Minibinder variants against molybdenum cofactor biosynthesis protein B

A histidine beside a proline marked the site on Coprothermobacter molybdenum cofactor biosynthesis protein B, where it met the first two helices of a 92-residue minibinder. Every structure and binding outcome here came from computation rather than experiment.

Target sequence: MSKLTPVITCSILICSDRCFRGEREDKTGPVLKETLERLGYHVHDVKVVPDELDVIVDQLKEWVRLGMDLIITSGGTGVGPRDVTPEATIKVIEREIPGMSFAALMLSLQKTPHAVLSRAKAGVAGTTLIINLPGSTKGAQEIIEYLDPALKHAVPIIHGEVIE

Starting binder: HLSLEQEAALDYAALLKGLLWIDDDPSDATLEASVALSDAMDAAGGERNYSPEERERRRAAFEEVDERFRELRDRGEATEEGVDRLMEEYAQ

Each variant was made from, and compared with, the best design so far, called the template. All mutations were in the binder.

Variant 1. I22W enlarged a helix 1 isoleucine that lay against target T112, A115 and P134 and had a backbone hydrogen bond to S136. With tryptophan swapped in, the design was predicted to bind much like the template, which was kept. The indole also reached target L117 and S118, and a backbone-to-backbone bond with S136 appeared, but the wider contact brought no clear gain.

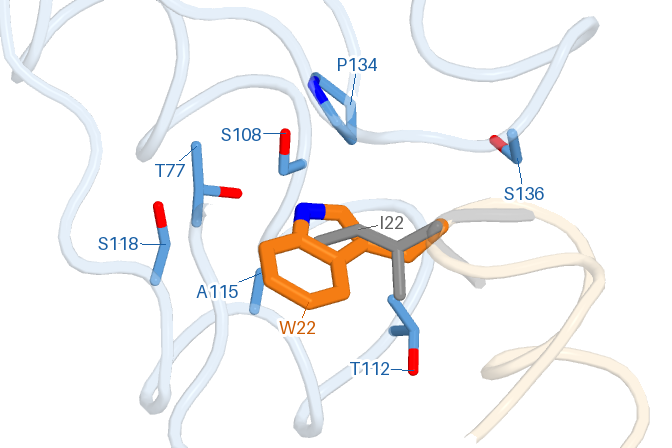
I22W, with the old side chain gray, the new one orange and target residues blue, including T112, A115, S118 and P134. Each close-up shows one of several predicted models, with close polar atoms joined by dashes; the description keeps to bonds found in a majority of the models.

Variant 2. I22W+S34V paired that tryptophan with a mutation of the helix 2 serine that touched and hydrogen-bonded to target H114. Placed in the template, the pair shifted predicted binding unfavorably and was dropped. W22 met target A115, S118 and P134, while V34 still touched H114 but could not bond to it. Since I22W alone was neutral, the missing hydroxyl was the likely cost.

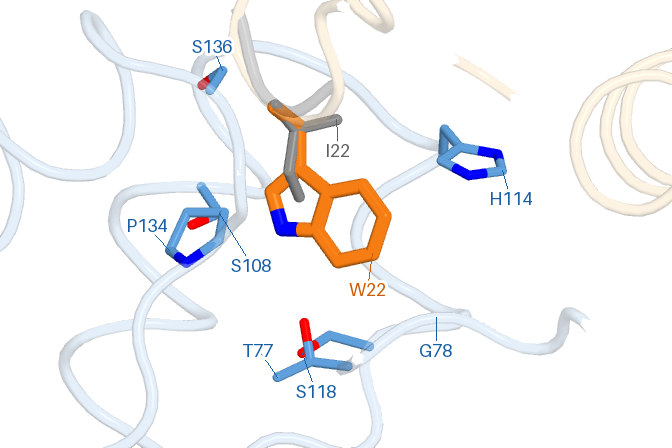
I22W with target residues including H114, S118, P134 and S136.

Variant 3. D25W+L37Q replaced a loop aspartate salt-bridged to target R18 and R24, and a helix 2 leucine resting on target P113 and H114. Our calculations indicated that the pair disfavored complex formation, and the template stood. The binder could not be placed reliably, so its new contacts were unknown. Losing either the charge pairing or the nonpolar packing could have been responsible.

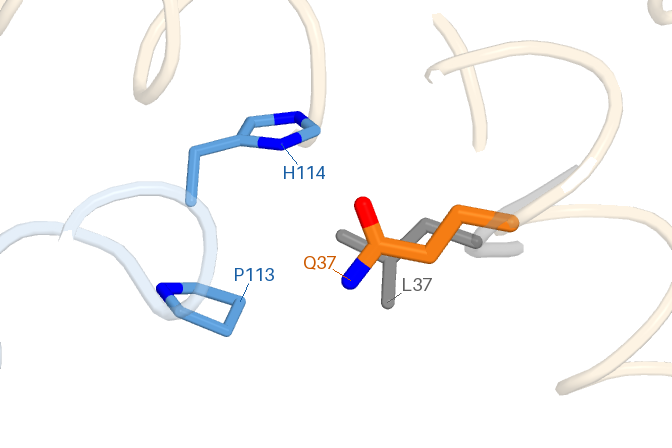
L37Q with target P113 and H114.

Variant 4. I22W+E80D combined the tryptophan with a shortening of the helix 4 glutamate that paired with target K138. The computed effect on binding was neutral, and neither mutation was kept. D80 preserved the salt bridge, suggesting that either acid could reach. W22 added target H114 and S118 to its neighbors, while binder L37 lost touch with H114.

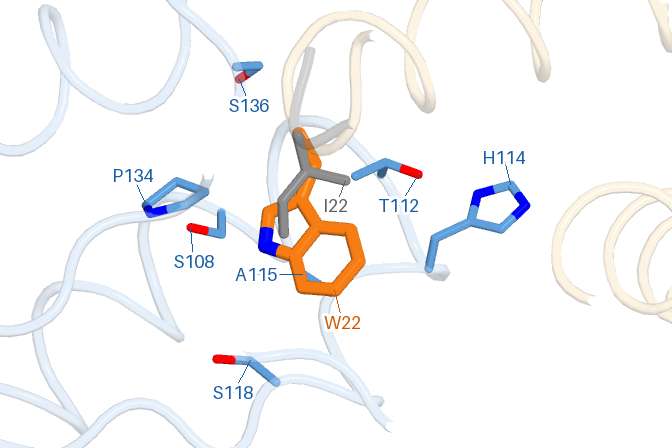
I22W with target residues including T112, H114, A115 and S118.

Variant 5. L19I+L20I altered adjacent helix 1 leucines, the first lying against target H114 and the second only grazing S136. The change seemed to hurt predicted binding and was discarded. Both isoleucines kept those contacts, but binder W21 lost its hydrogen bonds to target G139 and E142, binder L15 left target P113, and binder R73 approached the like-charged target R18. Branching close to the backbone may have shifted how the helix sat.

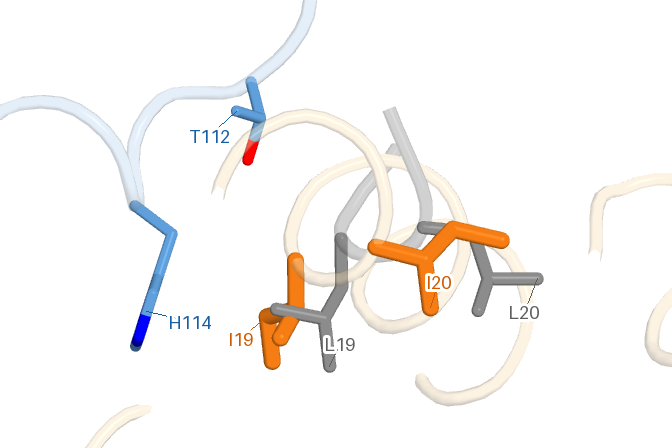
L19I+L20I with target T112 and H114.

Variant 6. L15F replaced a helix 1 leucine that leaned on target P113 and H114. With phenylalanine swapped in, the design ended up a stronger predicted binder and became the template. F15 kept both partners, and binder L19 gained a backbone hydrogen bond to target H114, although binder L37 lost target P113. A flat aromatic face probably fitted the proline and histidine rings better than leucine had.

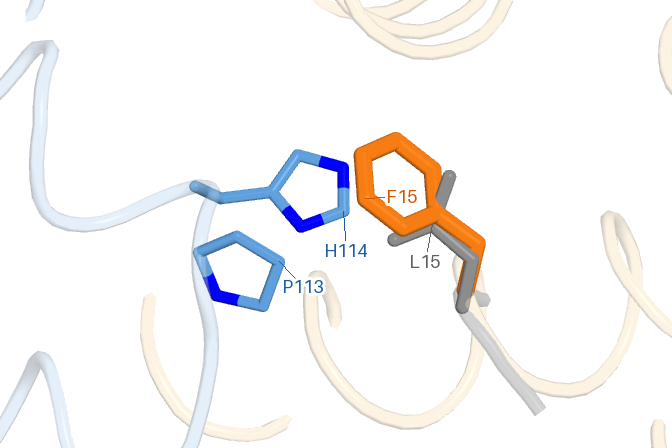
L15F with target P113 and H114.

Variant 7. I22W+S38A changed the isoleucine beside target T112, A115 and P134, along with a helix 2 serine that had no lasting target contact. Placed in the template, the pair shifted modelled binding favorably, and both were carried forward. W22 traded target T112 for L117 and S118 and bonded backbone to backbone with S136, while binder L37 regained target P113. Alanine may have steadied helix 2, or tryptophan may have fitted better alongside binder F15; the contributions were not separated.

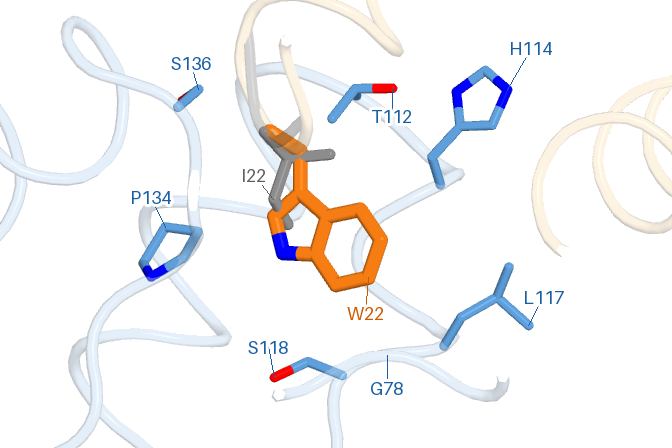
I22W with target residues including L117, S118, P134 and S136.

Variant 8. F15A+M41Q removed the ring lying on target P113 and H114 and put a polar amide in place of a helix 2 methionine that also touched P113. Our calculations indicated that this strongly disfavored complex formation, so the template stayed. A15 made no lasting contact, Q41 only brushed target P113, and binder G18 lost its backbone hydrogen bond to target T112. Uncovering the proline and histidine was the likely cause.

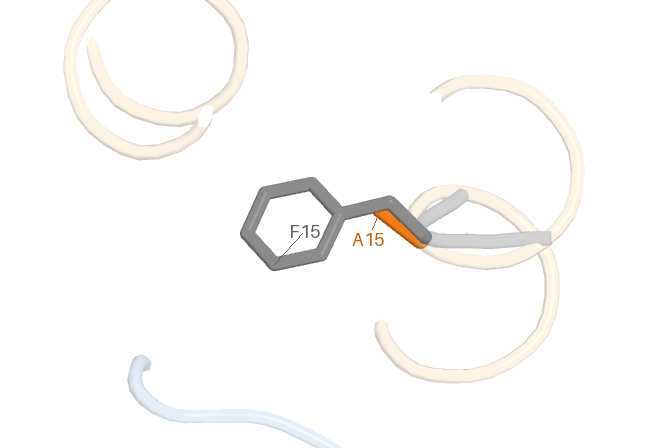
F15A, with the old binder laid onto the new pose and no target residue close enough to be drawn.

Variant 9. G18S+L19Q changed the helix 1 glycine whose backbone bonded to target T112 and the leucine against target H114. The predicted effect was strongly unfavorable for binding, and the pair was dropped. S18 touched and hydrogen-bonded to target T112, and Q19 still met H114, but binder W22 lost target L117. Serine may have crowded a close approach, or glutamine may have been costly to bury.

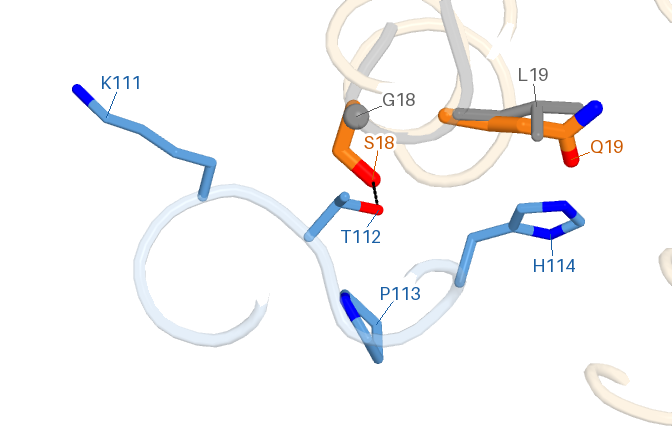
G18S+L19Q with target K111, T112, P113 and H114.

Variant 10. W22L+M41Q replaced the tryptophan spanning target A115, L117, S118 and P134, and the methionine on P113. The change seemed to do little to predicted binding, and the template was retained. L22 met target H114, A115 and P134 and kept the backbone bond with S136, while Q41 scarcely reached P113. This tolerance pointed to F15A as the main liability in variant 8.

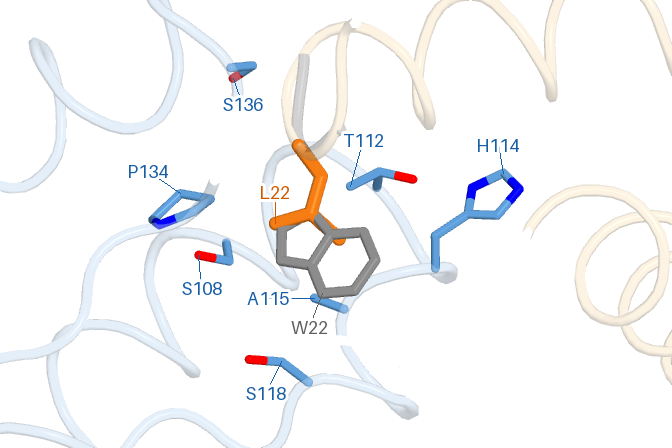
W22L with target residues including H114, A115, P134 and S136.

Variant 11. L4S+F15S altered a helix 1 leucine with no lasting target contact and the phenylalanine on target P113 and H114. With both serines swapped in, the design ended up a much weaker predicted binder and was set aside. S15 only grazed target H114, and binder G18 and M41 lost their holds on target T112 and P113, respectively. As with alanine, a small side chain apparently could not stand in for the ring.

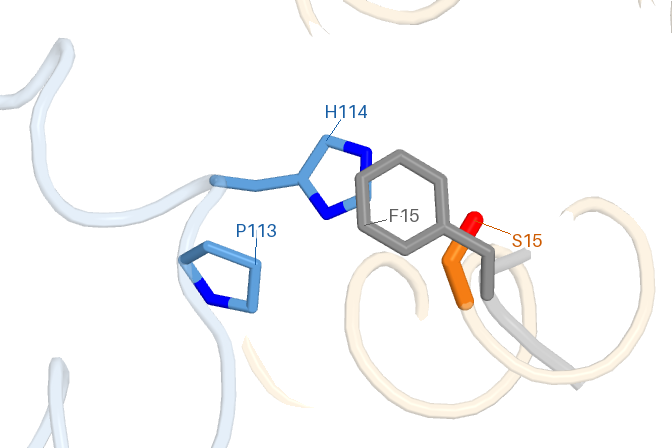
F15S with target P113 and H114.

Variant 12. F15A+W22I removed the same ring and returned the tryptophan beside target L117 and S118 to isoleucine. Placed in the template, the pair shifted computed binding sharply for the worse and was not kept. I22 resumed its original contacts, A15 hardly reached target H114, and binder L37 and M41 both left target P113. The loss probably came mostly from position 15, as every variant that shrank it fared similarly.

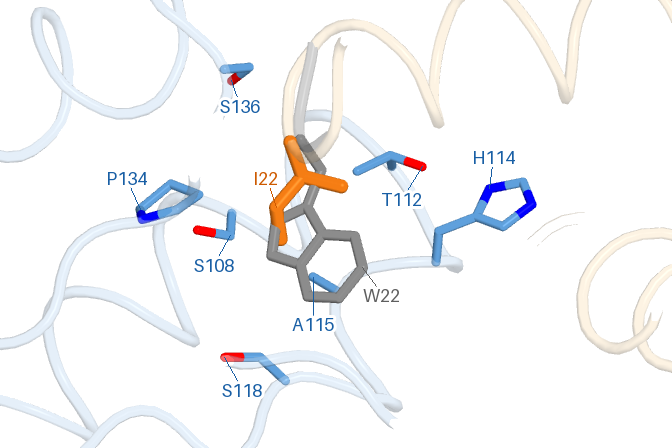
W22I with target residues including T112, A115, P134 and S136.

Variant 13. L37A trimmed the helix 2 leucine resting on target P113 and H114. Our calculations indicated that this mutation alone greatly disfavored complex formation, and leucine stayed. A37 had no lasting contact, and binder M41 also lost target P113. Helix 2 appeared to need leucine's reach to cover its side of the patch.

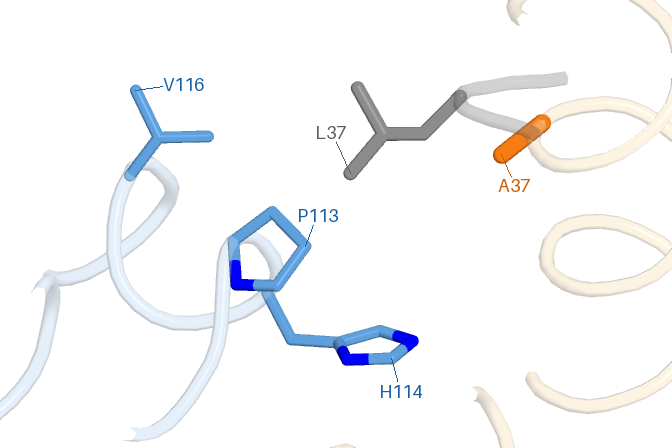
L37A with target P113, H114 and V116.

Variant 14. L4F+F62R changed residues in helices 1 and 3, neither in steady contact with the target. The modelled effect was favorable for binding, and the variant became the template. Neither new side chain engaged the target, but binder W22 reached target G78, binder D24 bonded backbone to backbone with target G135, and binder L37 met target V116. A subtle repositioning was possible, though the contacts did not explain how either mutation acted.

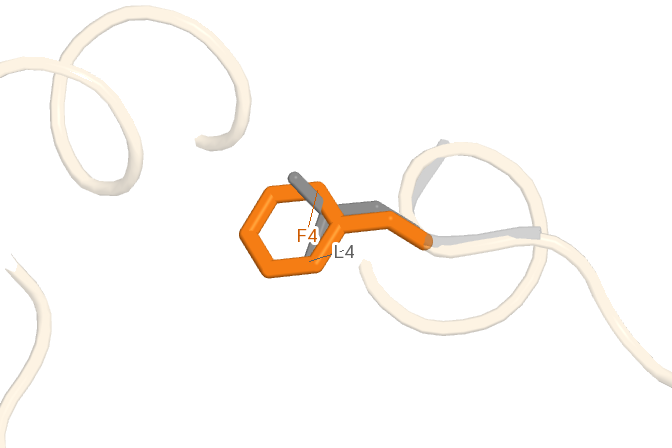
L4F, with no target residue close enough to be drawn.

Variant 15. L37F enlarged the leucine that now lay against target P113, H114 and V116. The change seemed to hurt predicted binding and was dropped. F37 kept target P113 and H114 but lost V116. Binder L19 lost its backbone bond to target H114, and binder W22 left target G78 and L117. The ring was probably too bulky or rigid here, nudging helix 1 out of place.

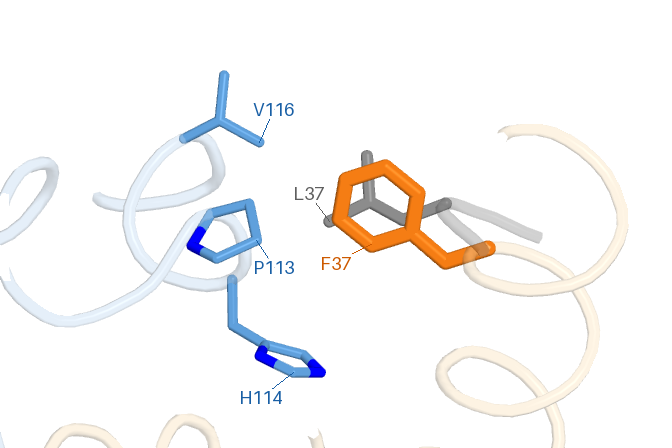
L37F with target P113, H114 and V116.

The best design was variant 14, carrying L4F+L15F+I22W+S38A+F62R. It was predicted to bind far better than the start, with a confidently modelled interface.

Final binder: HLSFEQEAALDYAAFLKGLLWWDDDPSDATLEASVALADAMDAAGGERNYSPEERERRRAAREEVDERFRELRDRGEATEEGVDRLMEEYAQ

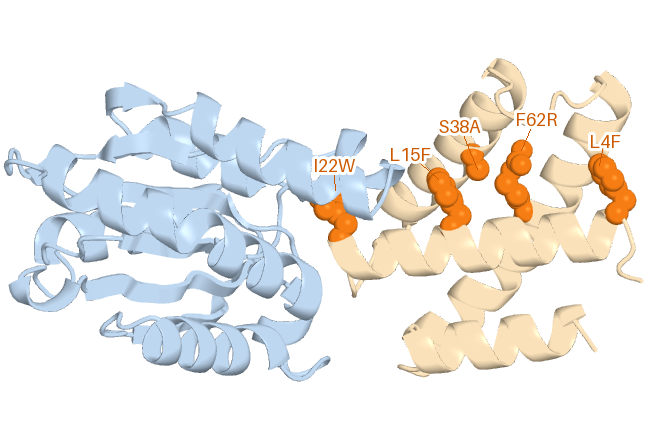
The final complex, with the target pale blue, the binder pale orange and side chains that differ from the start as orange spheres.

The predictions favored close nonpolar cover of target P113 and H114, supplied by an aromatic ring at binder position 15 and a leucine at 37. Binder G18, L19 and the S34 hydroxyl lined the same stretch and were best left alone, though each was changed only in a paired mutation. Binder position 22, facing target A115 and P134, accepted several large hydrophobic side chains, with tryptophan in the best design.

Beyond that patch, the favored design kept binder W21, never itself mutated, against target S108, K111, K138, G139, E142 and I143. Its loop acids D24 and D25 paired with target R24, and D25 also with R18. The predictions argued against small side chains at binder positions 15 and 37, phenylalanine at 37, paired isoleucines at 19 and 20, paired polar substitutions at 18 and 19, and giving up D25 and L37 together.